Side-chain changes in a helical minibinder against STN1

The starting design is a 93-residue minibinder whose four helices lie against the CST complex subunit STN1 from Pteridaceae. Every statement about binding here derives from a prediction of the interface, so structures and outcomes alike are computed rather than measured.

Target sequence: MAGTGKTEQDEEDYHVHLLSVNFHSLQVVSRPSVPSSSSSCKWALQRTRDRRTSLMVVKRLEVMGLAVAVDRKEKYLRFLLDDGSGACIPCILWLNLLSLTPRLNQSHLHCAVTTQVQAELSVEEASKVRLGSLIRVQGRPSSFNGNLQVTVSSLQVESDPNAELLHWLDCMRLALRNYGLVAVQH

Starting design: DFFSYIALRQKYIALIKEAAKNGEEIDFEEYLEFKKEMKDFVQEIYEELYDPDKTTVIKQLRKAIKALKKSSSKETTKKLEEVLDDLEKKDKS

Folding the sequences together gives this model.
């Protein structure tokens, strides 16, 4: 059974857990057809397990750190996360998208009710974000004015300060054992 | 020394929270000093974990986790121990 089930589709369905030092090593996969669209960029990390390299596409990621800057507007929440390993991670959460689904289709949907509750919980959780908050973020890498950032899908403000140490060690373990990354030097 | 990193991290957190109380401007030069020191520690630990002989760094990490047990949830402590156990395992293939 060796080699079966190892497709790029399988990698698309899980979150890559990254320290900021590895997050900032993300590279845009080249796109020869520039007219195709602006939203089609793919981001990848270079694996260096065997002296030369392959790419790991990163569609969904998880990052964590302290909020060292917070900018809240009506439409969005922006913040910078600092996990101590590298440059800060810019994050944007679009607040209007979380609150846009007030119309429940009453006729069927336990799923629709679950979606509304999750949106309300996400808005409530985002309201807890302050300078010095420890924030766990799930999202996608994205570009704004050529700068790498995270478009937030969900976040949690962590109350256990040692959740940061767990994320930190988990990222290093995964980088070593699963992702095949190197520790990035400055 | 991993306890030095924990102490440094706590001072850094205090700096950020003080700025929040005083109008949200962090002293930029002081911030950069803490950030550089934390980065150096994180990268050192990272490199030690890539060393095939990582027994010393894992023992230091286990000692630190035990010292943090009172300030941590049982779930977080359990997960930390599981990560360190995995890091100690040899690659079987």
């Amino acid at each position: 059974m060796a080699g079966t089930g190892k497709t790029e589709q399988d990698e698309e369905d899980y979150h890559v857990h990254l320290l900021s030092v590895n997050f900032h090593s993300l590279q845009v996969v080249s796109r020869p057809s520039v007219p195709s669209s602006s939203s089609s960029c793919k981001w990848a990390l270079q694996r260096t397990r065997d002296r030369r390299t392959s790419l790991m596409v990163v569609k969904r990621l998880e990052v964590m750190g302290l909020a060292v800057a917070v900018d809240r507007k009506e439409k969005y929440l922006r913040f910078l996360l600092d996990d101590g390993s590298g440059a800060c991670i810019p994050c944007i959460l679009w607040l209007n998208l979380l609150s846009l689904t007030p119309r429940l289709n009453q006729s069927h949907l336990h799923c629709a009710v679950t979606t509304q509750v999750q949106a309300e919980l996400s808005v409530e959780e985002a309201s807890k974000v302050r300078l010095g908050s420890l924030i766990r973020v799930q999202g996608r890498p994205s570009s704004f004015n050529g700068n790498l950032q995270v478009t937030v899908s969900s976040l949690q403000v962590e109350s256990d300060p040692n959740a940061e140490l767990l994320h930190w060690l988990d990222c290093m373990r995964l980088a070593l054992r699963n992702y095949g990354l190197v520790a990035v030097q400055h | 020394d991993f306890f030095s990193y924990i102490a440094l991290r706590q001072k850094y957190i205090a700096l950020i929270k003080e700025a929040a109380k005083n109008g949200e401007e962090i002293d930029f030069e002081e911030y950069l000093e803490f950030k550089k020191e934390m980065k150096d520690f994180v990268q050192e630990i990272y490199e030690e974990l890539y060393d095939p002989d990582k027994t010393t760094v894992i023992k230091q990490l286990r000692k630190a986790i035990k010292a943090l047990k009172k300030s941590s949830s049982k779930e977080t402590t359990k997960k930390l121990e599981e990560v360190l156990d995995d890091l100690e395992k040899k690659d079987k293939s």

Binder helix 1 rests on target Leu66, Asp82 and Leu131. Helix 2 runs past the target loop around Ser85 toward Met172 and Leu176, while helices 3 and 4 meet the target helix spanning Asn162 to Arg177. Each new design is made from, and compared with, the best so far, called the incumbent. Changes always refer to the binder.

With Y5T and S71M, predicted binding deteriorates. Tyr5 in helix 1 grazes target Asp83 and Trp168, whereas the smaller threonine keeps no lasting contact. In a binder loop, Met71 settles against target Pro161, but this added nonpolar contact evidently brings no net benefit to the pair.

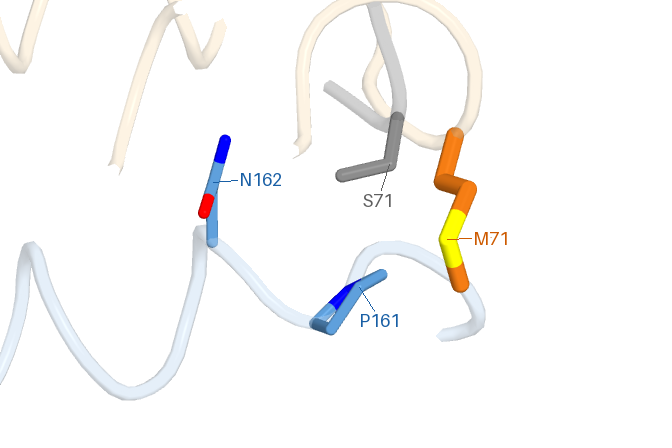
S71M beside target Pro161 and Asn162, with the old side chain gray, the new one orange and target residues blue. Dashes in these pictures mark polar contacts in a single prediction; the description keeps to bonds found in a majority of the models.

For L61Y, L68A and K79L, modelled affinity is far lower than the incumbent's. The original residues, in helices 3 and 4, lie against target Leu169, Asn162 and Leu166, respectively. The variant cannot be placed reliably, so contacts do not explain the loss, although crowding by the larger tyrosine is conceivable.

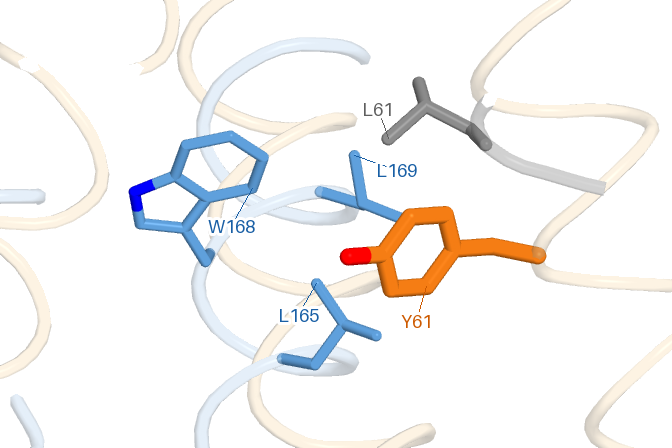
L61Y, superimposed on the earlier design's pose, near target Leu165, Trp168 and Leu169.

After E24A, V83A and D86E, the expected affinity is much lower. In helix 4, alanine lacks Val83's reach to target Leu169 and Arg173, while Glu86 keeps the salt bridge to Arg173 but loses the packing there and the backbone hydrogen bond to target Arg177. Binder loop residue 24 also leaves target Leu131. Thinner packing at both sites may account for the decline.

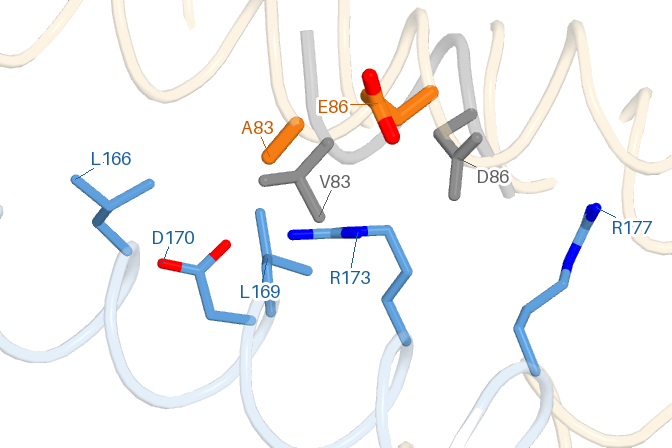
V83A and D86E with target Leu169, Arg173 and Arg177.

The Y46H, L68Q and D86S design is predicted to bind less strongly than the incumbent. Tyr46 in helix 2 sits among target Leu19, Met172, Ala175 and Ala183 and hydrogen-bonds to Asn22; the smaller histidine retains only Met172. Binder Gln68 merely brushes target Asn162, and neutral Ser86 cannot form the salt bridge to target Arg173. Any of these losses could contribute.

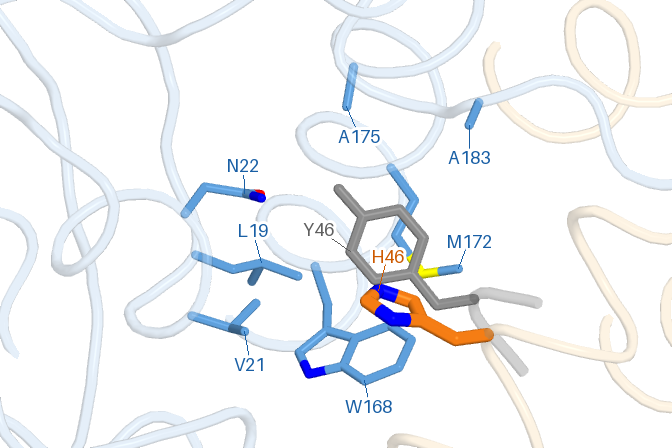
Y46H among target Leu19, Asn22, Met172 and Ala175.

Under K39Q and L84R, computed binding weakens. Gln39 in helix 2 preserves the backbone hydrogen bond to target Gly84 and adds contacts with Ser85 and Gly86. In helix 4, Arg84 gives up leucine's light touch on target Leu169, and binder Leu80 parts from target Leu165. Lost hydrophobic contact perhaps outweighs the polar gains.

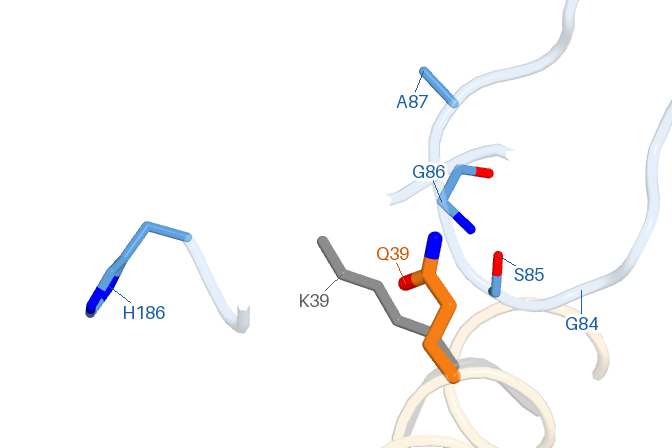
K39Q alongside target Gly84, Ser85 and Gly86.

For Q43E and K89A, predicted affinity is similar to that of the incumbent, which remains the starting design. Glu43 in helix 2 leans on target Val184, while binder loop residue 89 loses its backbone hydrogen bond to target Arg177. The effects may be small or may cancel.

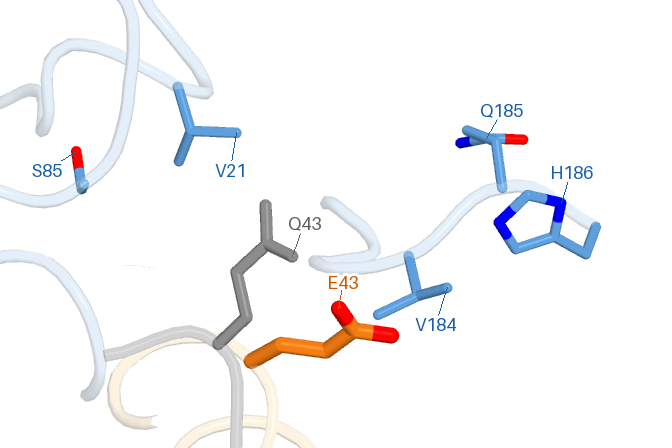
Q43E near target Ser85, Val184 and His186.

After Y50F, I65V and S73E, the modelled affinity is higher, and this design becomes the incumbent. Lacking a hydroxyl, Phe50 in helix 2 forfeits a hydrogen bond to the backbone of target Leu181, but it keeps Leu176 and gains Ala175 and Ala183, a nonpolar patch that plausibly suits a bare ring. Val65 in helix 3, like isoleucine, only skims target Leu165. Binder loop residue Glu73 lies against target Asp160 and keeps its backbone hydrogen bond despite their like charges. Binder Tyr31 and Gln43 also gain hydrogen bonds, and no single change can be credited.

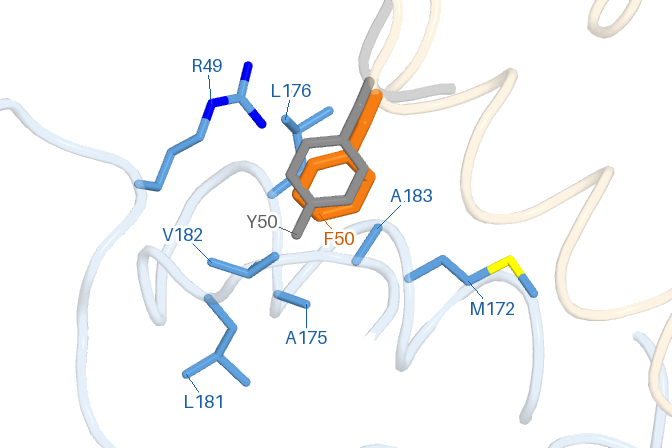
Y50F with target Ala175, Leu176, Leu181 and Ala183.

The Y5L and Y12F design is expected to bind more strongly than the incumbent, and both helix 1 changes are carried forward. Leu5 touches target Trp168, as tyrosine does in the preceding design. Phe12 stays against target Leu66 and Asp82 but loses the hydrogen bond to Asp82. The contacts do not explain the gain; one possibility is that stripping water from the hydroxyls costs more than they return.

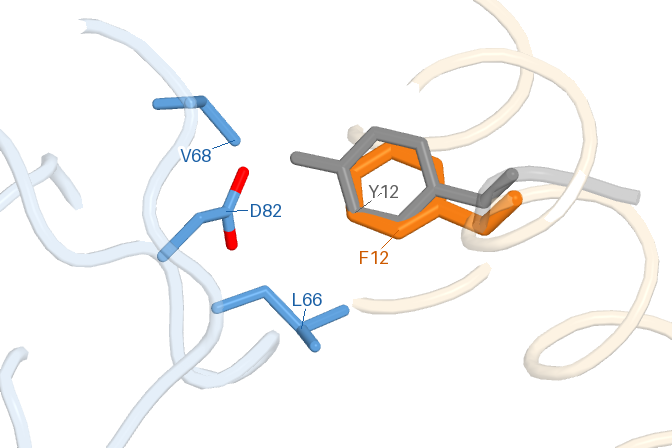
Y12F beside target Leu66, Val68 and Asp82.

With Y46K, L80K and V83K, predicted binding deteriorates sharply. In the incumbent, Tyr46 fills the patch around target Met172, while binder Leu80 and Val83 cover target Leu165, Leu166 and Leu169. No dependable pose emerges for the variant, but placing lysine charges on these largely hydrophobic surfaces is a likely cause.

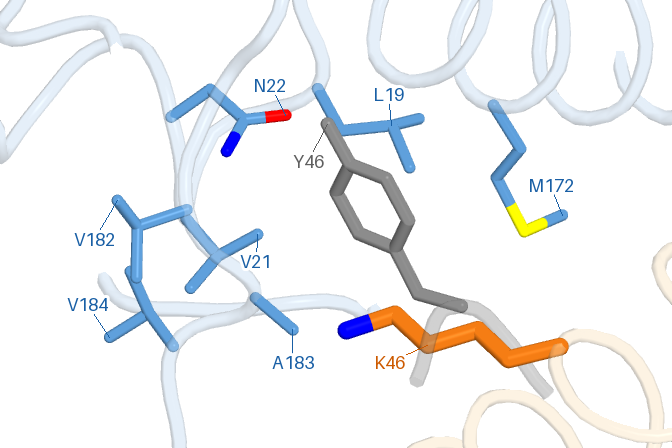
Y46K with target Leu19, Val21, Asn22 and Met172.

For I13M and I16F, computed affinity is comparable to the incumbent's, and neither is kept. In helix 1, Met13 maintains the contact with target Leu66, while Phe16 holds target Val68 and Leu131 but releases Leu66 and Gly132. This surface appears to tolerate different hydrophobic shapes.

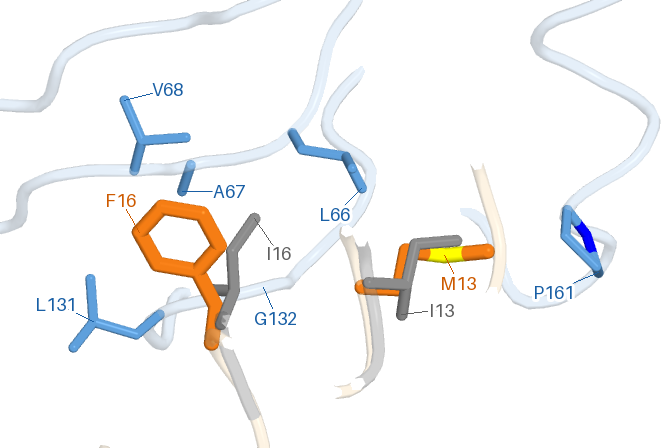
I13M and I16F near target Leu66, Val68 and Leu131.

After Y31N, E47R and L80I, the predicted affinity is about the same, so the incumbent stands. In helix 2, Asn31 loses tyrosine's contact with target Val68 and hydrogen bond to Asp82, though binder Phe28 now reaches Val68 and may compensate. Binder Arg47 keeps target Val184 and adds His186. In helix 4, Ile80 covers target Leu165 and Leu166 just as leucine does.

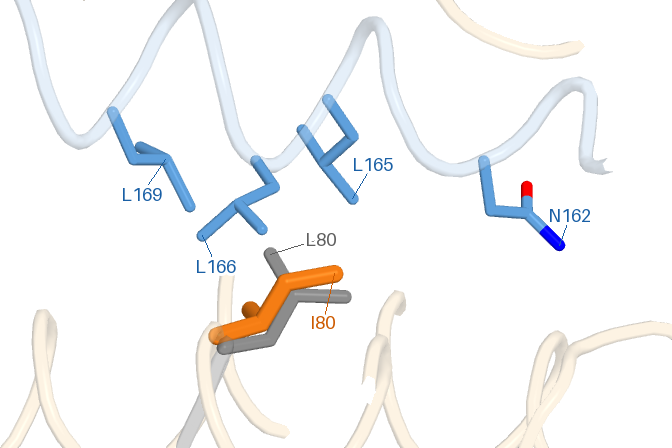
L80I beside target Leu165 and Leu166.

The V42W, L49M and D86W design is modelled as binding far less strongly than the incumbent. In helix 2, Trp42 newly reaches target Leu19 and Met172, and Met49 adds target Leu176. However, Trp86 in helix 4 sacrifices salt bridges to target Arg173 and Arg177, and binder Lys39 loses its backbone hydrogen bond to target Gly84. The added bulk seems to cost more in polar pairing than it earns in packing.

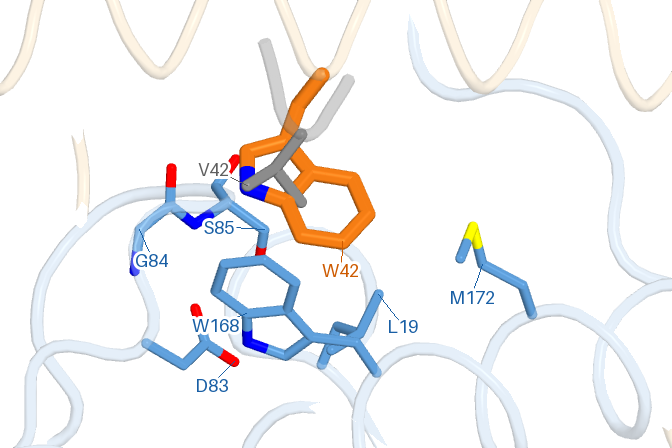
V42W among target Leu19, Ser85, Trp168 and Met172.

With I13E, M38F and F50K, expected binding declines. Of phenylalanine's broad patch, binder Lys50 retains only target Leu176. Binder Glu13 still meets target Leu66, now bringing a charge, and Phe38 in helix 2 contacts target Gly84 in place of Trp168. Charges at two mostly nonpolar sites are a plausible liability.

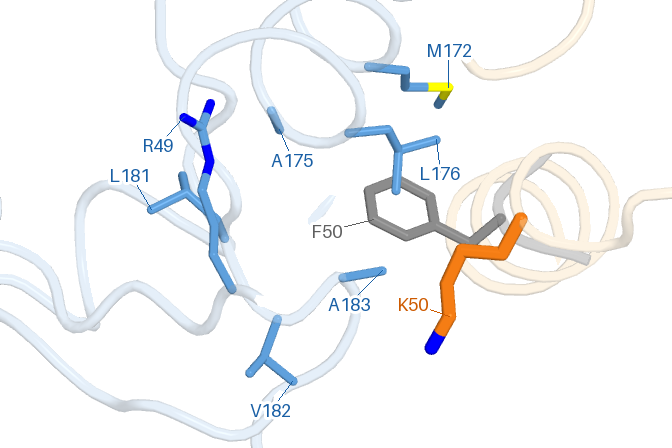
F50K near target Arg49, Ala175, Leu176 and Ala183.

For I16F and V83I, modelled affinity is similar, leaving the incumbent in place. Binder Phe16 again touches only target Val68 and Leu131. The larger Ile83 in helix 4 adds target Leu166 and Asp170, but its neighbor Leu84 loses target Leu169, suggesting that packing is redistributed with little net effect.

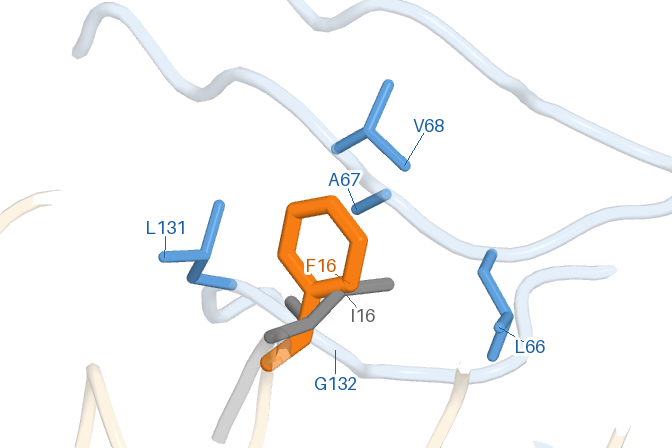
I16F with target Leu66, Val68, Leu131 and Gly132.

After K39H and F50Y, the computed affinity is lower. Binder His39 preserves the backbone hydrogen bond to target Gly84. The restored Tyr50 keeps target Leu176 and Val182 but loses Arg49, Ala175 and Ala183 of the target. This agrees with a preference for phenylalanine, although the histidine may share responsibility.

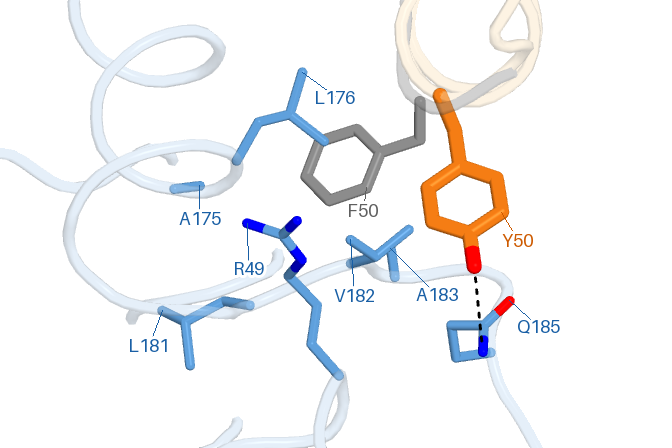
F50Y beside target Ala175, Leu176, Val182 and Ala183.

The I16L, Y46M and S72Y design is predicted to bind more weakly than the incumbent. Binder Leu16 reproduces isoleucine's contacts, but Met46 retains only target Met172 and Ala183, losing the hydrogen bond to Asn22. In the binder loop, Tyr72 trades serine's hydrogen bonds to target Asp160 and Asn162 for packing against Asp160 and Pro161. The changes at 46 and 72 are thus the likelier causes.

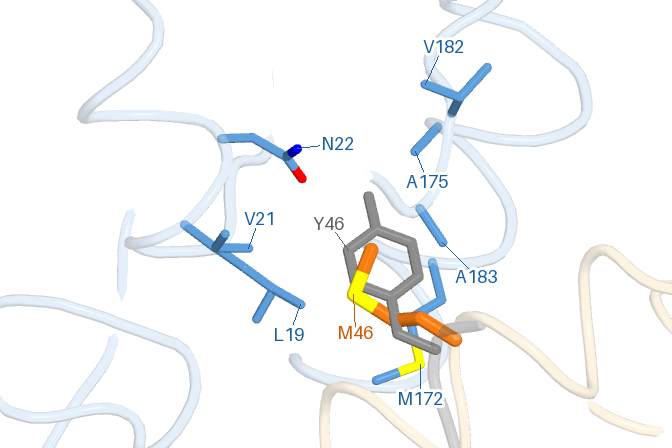
Y46M among target Leu19, Asn22, Met172 and Ala183.

The best design overall carries Y5L, Y12F, Y50F, I65V and S73E. Its interface is modelled with confidence, and its predicted binding exceeds that of the starting design.

Final design: DFFSLIALRQKFIALIKEAAKNGEEIDFEEYLEFKKEMKDFVQEIYEELFDPDKTTVIKQLRKAVKALKKSSEKETTKKLEEVLDDLEKKDKS

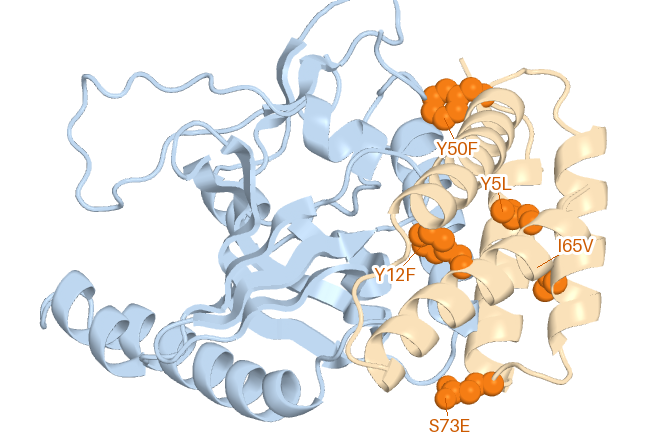
The whole final complex, with the target pale blue, the binder pale orange and side chains that differ from the start as orange spheres.

Taken together, the predictions favor well-fitted hydrophobic side chains bordered by specific polar pairs, although changes are always made in groups, so each preference is an inference. On binder helix 2, they favor tyrosine at 46, whose ring covers the patch around target Met172 while its hydroxyl can reach Asn22, and phenylalanine at 50, against target Ala175, Leu176 and Ala183. On helix 1, they favor Leu5 with Phe12 and allow some hydrophobic variety at 13 and 16. On helix 4, they favor branched aliphatic residues at 80 and 83 facing the target's leucines, with isoleucine tolerated at either.

Among the binder's polar positions, the predictions favor aspartate at 86, paired with target Arg173 and Arg177, and serine at 72, hydrogen-bonded to target Asp160 and Asn162. They argue against charges at binder positions 46, 50, 80 and 83, against trimming residue 83 to alanine, and against bulky tryptophans at 42 and 86. Extra contacts alone do not raise predicted affinity, particularly when they come at the expense of existing packing or polar pairs.